Interviewer: Which surface of the target, the tail terminator, does this minibinder cover?

Designer: It covers part of a helix, several neighboring strands and a loop leading into one of them. The structures and binding outcomes discussed here are all computed, and none is measured in an experiment.

Interviewer: The target sequence is: MPVAFTDLFNEALDDLAASLTTITGLQVVTDPRNLVAPCAFIDAPTFTVYSNNVVEMTFPIRMITLGPGNLDAQRSLLNLASKVVTKKIGVTDGRPTIALIGGSELPAYDLTITLQTQATA

The 69-residue starting binder is: DRDARLLIADLKEAKADGEKPNIISGIVLQYEKRLKGRGSRRAQRLLRRLSRAMRRNNDAFIEAIRSAQ

Here is the predicted structure of the unmutated complex.
Amino acid sequence: MPVAFTDLFNEALDDLAASLTTITGLQVVTDPRNLVAPCAFIDAPTFTVYSNNVVEMTFPIRMITLGPGNLDAQRSLLNLASKVVTKKIGVTDGRPTIALIGGSELPAYDLTITLQTQATA
Amino acid sequence: DRDARLLIADLKEAKADGEKPNIISGIVLQYEKRLKGRGSRRAQRLLRRLSRAMRRNNDAFIEAIRSAQ
């Protein structure tokens, strides 16, 4: 029997990235070495295992815009957040934060997205 | 029963938009969190049915969405 390796974590990450990429004007980054501003960075998820093949995952999505931290940056972050929230993909909450890119502190907003993934049988 | 109608509408909209089952599952989890300990009996029954289907397999989940009323 061939071993069908199901990479349920990376499959879920790829599915989420593909979904977010359909949002016009949103640059999606999954590799922190490629961080740029403005972007939506999909950070490493936390997860809960229900069975050998069913996992609930929680992804932090960090939206980052150009500095300085002023009203224009805040409005830009809220606009990006609105686009993600209206996508209807399981956003549960968000909060303002600061992102560090190349030693520079940039204004950011963290969103939380949950999903459930499973290995193919 | 506004909660059940909104849940059904959101799930069917995501499916019609071509979202993968893994992504659509996030809507169920969002509603479970929002309606925990509240919401109508109809909405709670629907959430239990969808959650059960999600944990069986993606085909069962998609069928549960299609047949939701």

How do they meet?

Designer: Mostly through the binder's second helix. Its N22 and I23 face the target helix around D15, while its S25, L29, Q30 and K33 reach the strands. Acidic binder residues pair with target K87 and K88. Each mutant is built on and compared with the template, meaning the best design so far.

Interviewer: What does N57S do?

Designer: It is predicted to be neutral, so the template stays. In this binder loop, asparagine and serine both only graze target Q118.

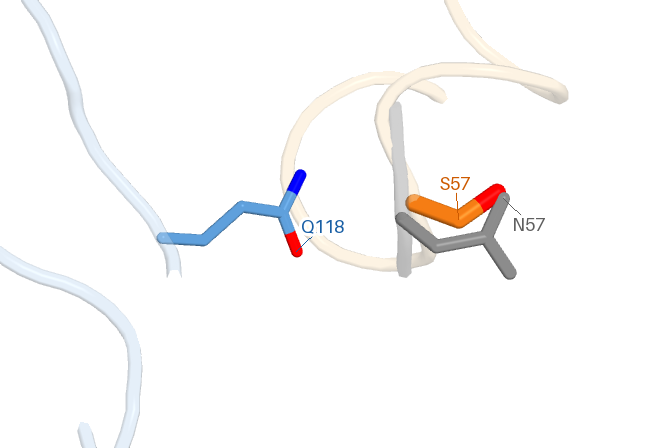
N57S beside target Q118, with the old side chain gray, the new one orange and target residues blue. Here and below, any dashes link polar atoms that lie close in one sampled model; a bond that most other predictions lack is treated as absent in the text.

Interviewer: And G26Q with N58Y?

Designer: That mutant comes out behind in the prediction. In the second helix, Q26 rests against target L115 and hydrogen-bonds to the Q116 backbone, while Y58 in the fourth finds no lasting partner. The binder shifts, losing packing against target L16, K88 and T117. Glutamine may be too long for the space over the glycine, though either edit could be responsible.

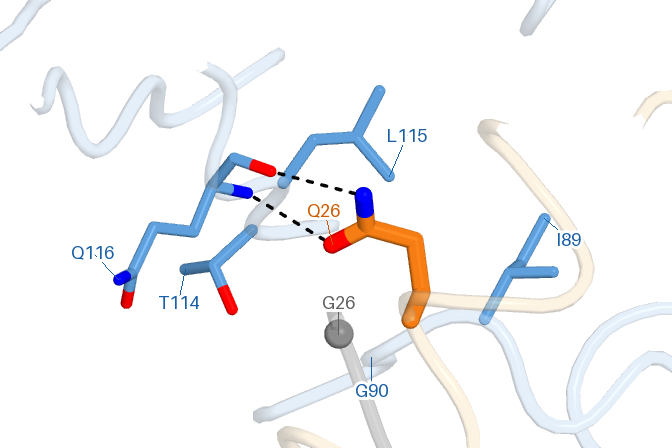
G26Q among target I89, G90, T114, L115 and Q116.

Interviewer: What about R56H?

Designer: The prediction is essentially unchanged. Either side chain in the third helix just brushes target Q118. Binder N58 gains a backbone hydrogen bond to Q118, with no evident benefit.

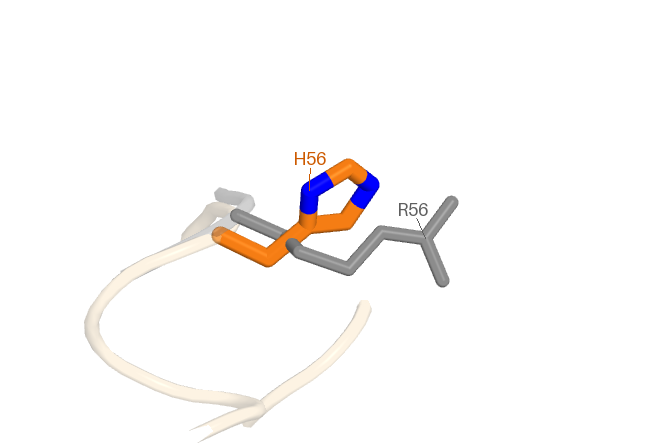
R56H, with no target residue near enough to be drawn.

Interviewer: How does N57H fare?

Designer: It comes out level with the template. Histidine skims target Q118 as asparagine does, and the same backbone bond from binder N58 appears.

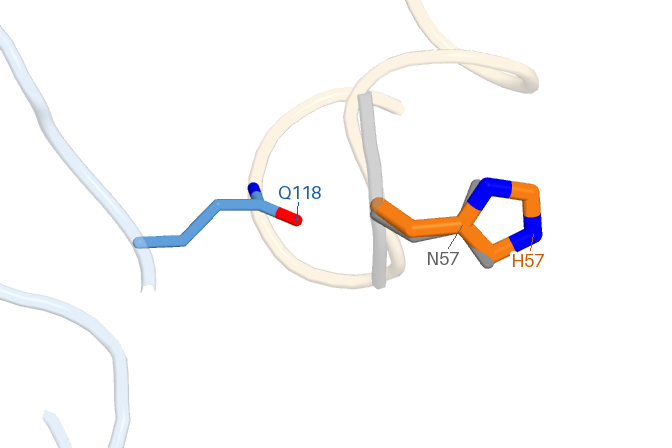
N57H beside target Q118.

Interviewer: What happens with I23Y and N58S?

Designer: The pair is predicted to be strongly deleterious. Binder I23 nestles among target D15, L16, S19 and I89, whereas N58 hardly reaches the target. The mutant cannot be placed reliably, so its contacts are unknown. Tyrosine plausibly overfills the isoleucine's niche, but the edits are not separated here.

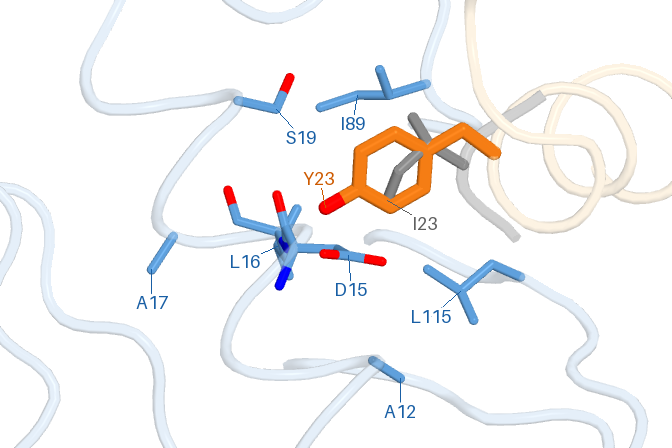
I23Y amid target residues including D15, L16, S19 and I89.

Interviewer: And D10W with R56Y?

Designer: This one falls behind in the prediction. In the first helix, D10 forms a salt bridge with target K88, which tryptophan replaces with packing. Binder position 56 stays marginal. Losing the charge pair may be the cost, although the tyrosine could contribute.

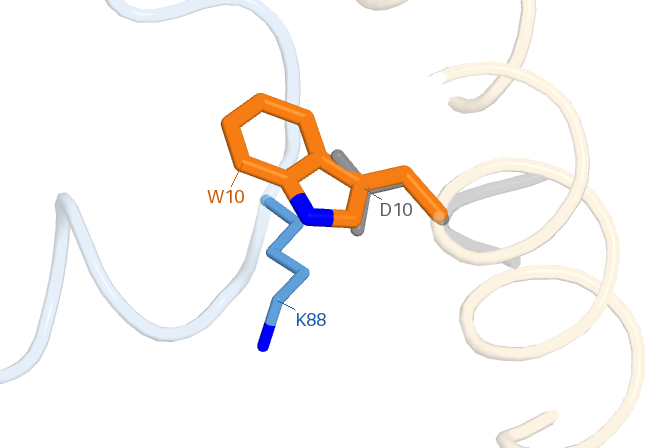
D10W beside target K88.

Interviewer: What does I23W do alone?

Designer: It comes out far behind, with no dependable predicted placement on the target. This single edit shows how sensitive the position is. I infer that the hollow by target L16 and I89 suits a compact aliphatic side chain and lacks room for a large ring.

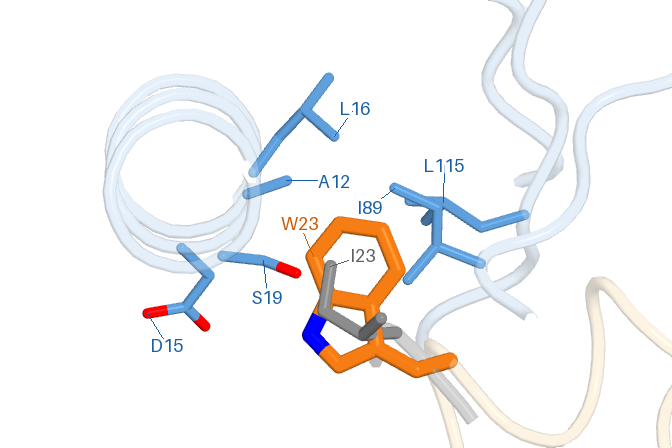
I23W among target A12, D15, L16, S19, I89 and L115.

Interviewer: How about N57Q?

Designer: It is neutral in the prediction. The longer amide still makes only glancing contact with target Q118. As with serine and histidine, this loop position seems to have little to gain or lose.

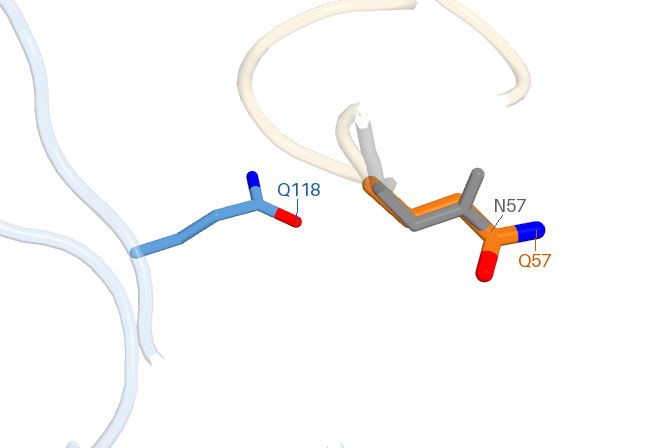
N57Q beside target Q118.

Interviewer: What about I23S with I27V?

Designer: Together they are predicted to be highly deleterious. Both edits shrink second-helix side chains, one lying against the target helix and I89, the other against target K88. No trustworthy arrangement of the complex emerges. A small polar serine would probably leave a greasy hollow unfilled, but valine may share the blame.

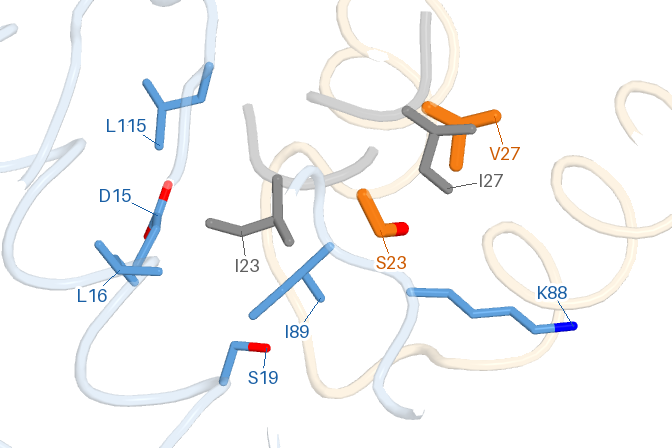
I23S and I27V, laid onto the template's pose, near target D15, L16, S19, K88 and I89.

Interviewer: And L29K with K33E?

Designer: The predicted effect is neutral. L29 lies across target E56, T114, L115 and Q116. Lysine keeps most of that packing, adding a salt bridge to E56 and a hydrogen bond to Q116. Meanwhile, K33E gives up the salt bridge to target D93. Gain and loss may cancel, or both may be small.

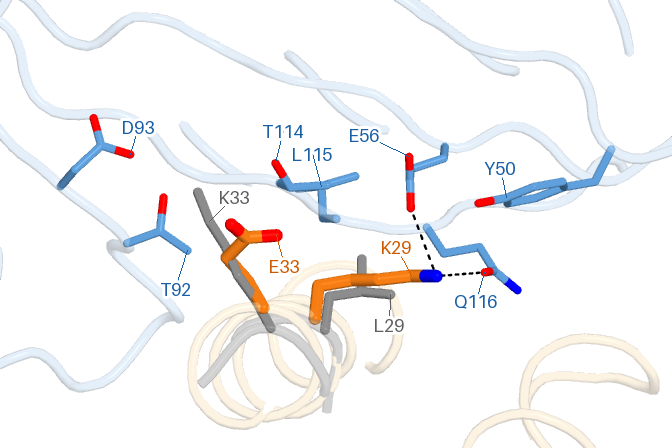
L29K and K33E near target residues including E56, D93, T114 and Q116.

Interviewer: What comes of E19M with I23L?

Designer: They come out about even, so the starting design remains the template. Methionine in the binder loop loses glutamate's hydrogen bond to target S19 and salt bridge to K87. Leucine still sits against target D15 and L16, suggesting that position 23 tolerates an aliphatic residue of similar size.

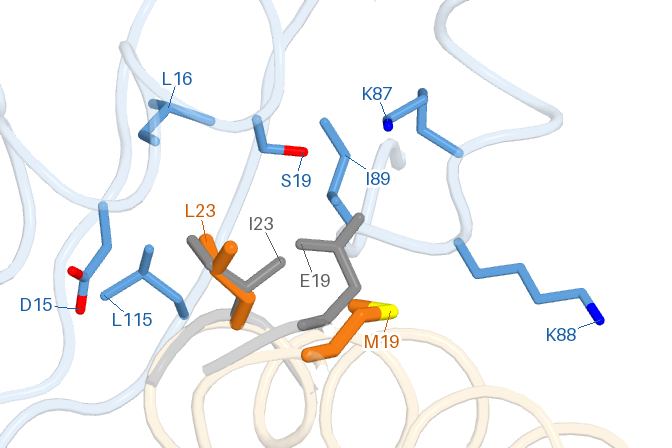
I23L and E19M near target residues including D15, L16, S19 and K87.

Interviewer: What does N58K do?

Designer: It is predicted to be beneficial, and this mutant becomes the template. Where asparagine scarcely meets target Q118, lysine hydrogen-bonds to its backbone and forms a salt bridge with target E11. Binder N22 also gains a hydrogen bond to E11. Length and positive charge together probably let the fourth helix reach this acidic spot.

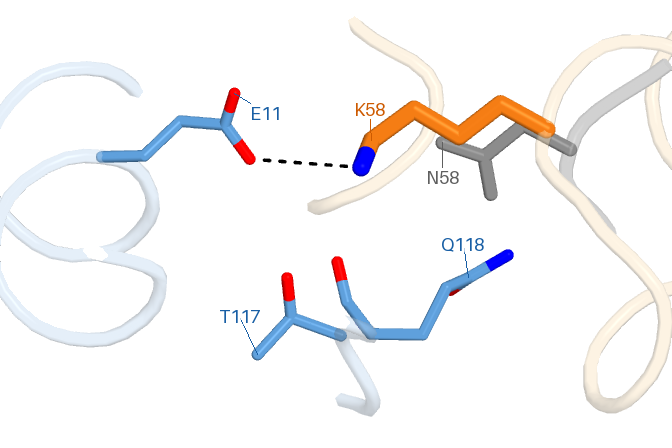
N58K with target E11, T117 and Q118.

Interviewer: How about E19D with N22Q?

Designer: That pair lands far behind in the prediction. D19 keeps the bonds to target S19 and K87. Q22 still bonds to target D15 and T117 but loses E11, and binder E13 loses its salt bridge to target K88. Side-chain length may matter in this polar network, though the contacts do not fully explain so large a drop.

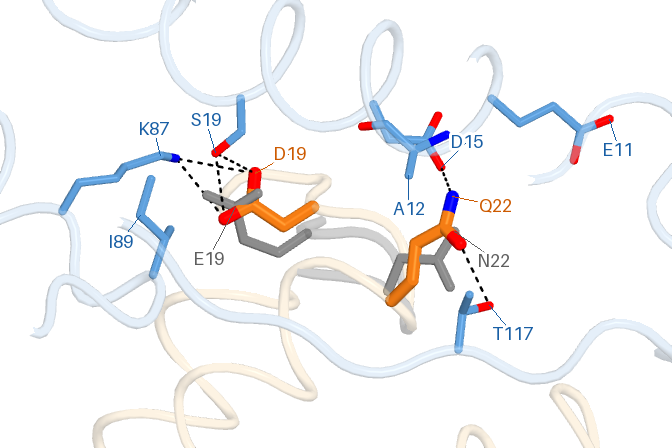
N22Q and E19D near target residues including E11, D15, S19, K87 and T117.

Interviewer: And K58D?

Designer: It is predicted to be deleterious, so lysine stays. Aspartate loses the links to target E11 and Q118, and binder N22 loses its hydrogen bonds to E11 and T117. A short acidic side chain presumably has little to offer near a glutamate and may be repelled.

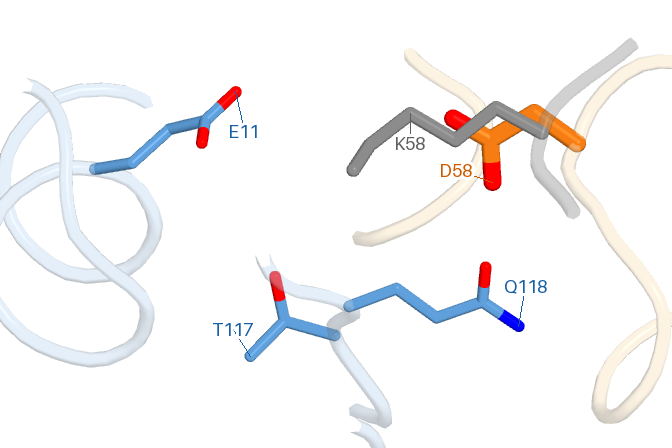
K58D with target E11, T117 and Q118.

Interviewer: What happens with Q30A?

Designer: It comes out ahead in the prediction and is carried forward. Alanine stays against target G90 but gives up glutamine's hydrogen bond to the V91 backbone. Binder I27 moves from target K88 to I89, and binder K33 settles against T92, while the bonds from binder D10 to K88 and K58 to Q118 drop out. A small, helix-favoring residue may seat the helix well enough to outweigh those losses.

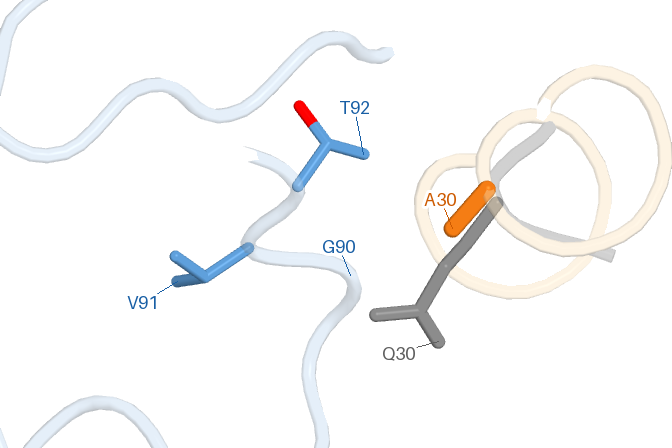
Q30A with target G90, V91 and T92.

Interviewer: What about I27V with M54Q?

Designer: The prediction puts this mutant behind the template. The shorter valine largely loses touch with target I89, while glutamine in the third helix leans on target Q116 as methionine does. Reduced hydrophobic packing is a reasonable guess, but neither edit is isolated.

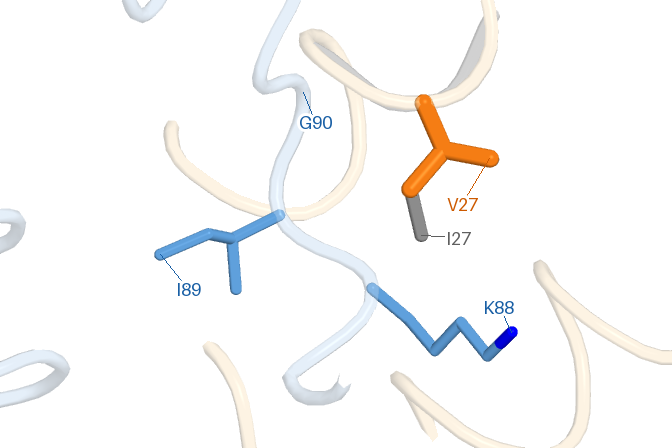
I27V beside target K88, I89 and G90.

Interviewer: And G26S with N57S?

Designer: The pair is predicted to be beneficial, and both edits join the template. Glycine makes only faint contact, whereas S26 hydrogen-bonds to the backbone of target G90 and fits against I113 and L115. Binder S57 remains peripheral. Since N57S alone is neutral on the starting design, S26 is the likelier cause, perhaps filling a gap too tight for glutamine.

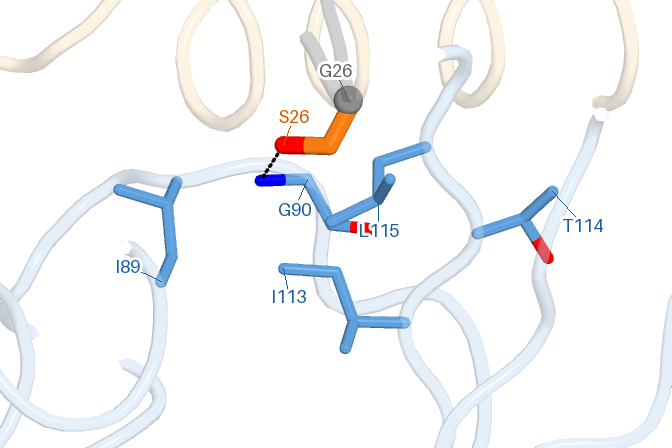
G26S among target I89, G90, I113, T114 and L115.

Interviewer: How does A30R with S57Q fare?

Designer: It is predicted to be severely deleterious and is not kept. Arginine trades alanine's close fit on target G90 for loose contacts, and Q57 has no stable partner. The binder shifts, its N22 losing target E11 and its I23 losing L16 and S19. Glutamine at 57 is neutral on the starting design, so I suspect the arginine, which is bulky and positive near target K88.

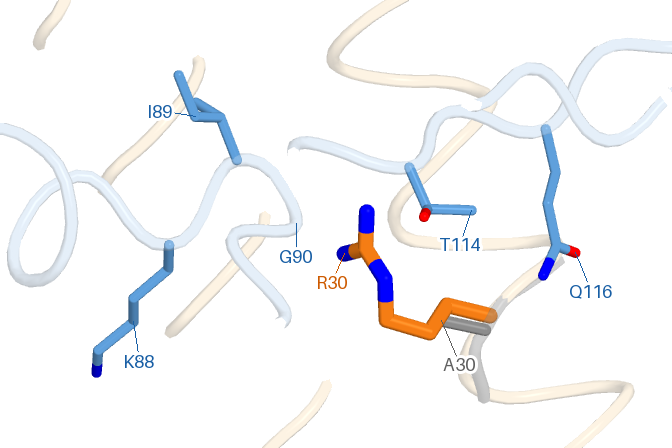
A30R, with the old binder laid onto the new pose, near target K88, I89, G90, T114 and Q116.

Interviewer: Which design is best overall?

Designer: The one carrying G26S, Q30A, N57S and N58K. It comes out far ahead of the start in the prediction, with a confidently modelled interface.

Its sequence is: DRDARLLIADLKEAKADGEKPNIISSIVLAYEKRLKGRGSRRAQRLLRRLSRAMRRSKDAFIEAIRSAQ

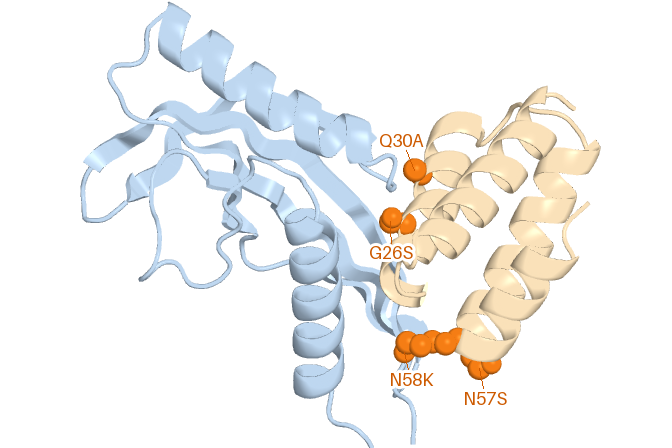
The whole final complex, with the target pale blue, the binder pale orange and side chains that differ from the start as orange spheres.

Interviewer: So what does this target want from a binder?

Designer: The predictions favor a closely seated second helix. That means a medium aliphatic residue at binder position 23 against target L16 and I89, with isoleucine at 27 also covering I89. Small residues do best facing target G90, with serine at 26 bonding to the backbone and alanine at 30. Binder L29 lies across the strands, although lysine is tolerated there alongside K33E.

Around that core, they favor asparagine at 22, bonding to target E11, D15 and T117, and lysine at 58 for target E11. Binder S25, M54 and R55 add contacts with target Q116, Q118 and Y50. The salt bridges from binder E19 and K33 appear dispensable in the pairs tried, and positions 56 and 57 accept the single edits made there.

The predictions argue against tryptophan at 23 and aspartate at 58. Less certainly, because the evidence comes from paired edits, they also disfavor tyrosine or serine at 23, glutamine at 22 or 26, valine at 27 and arginine at 30.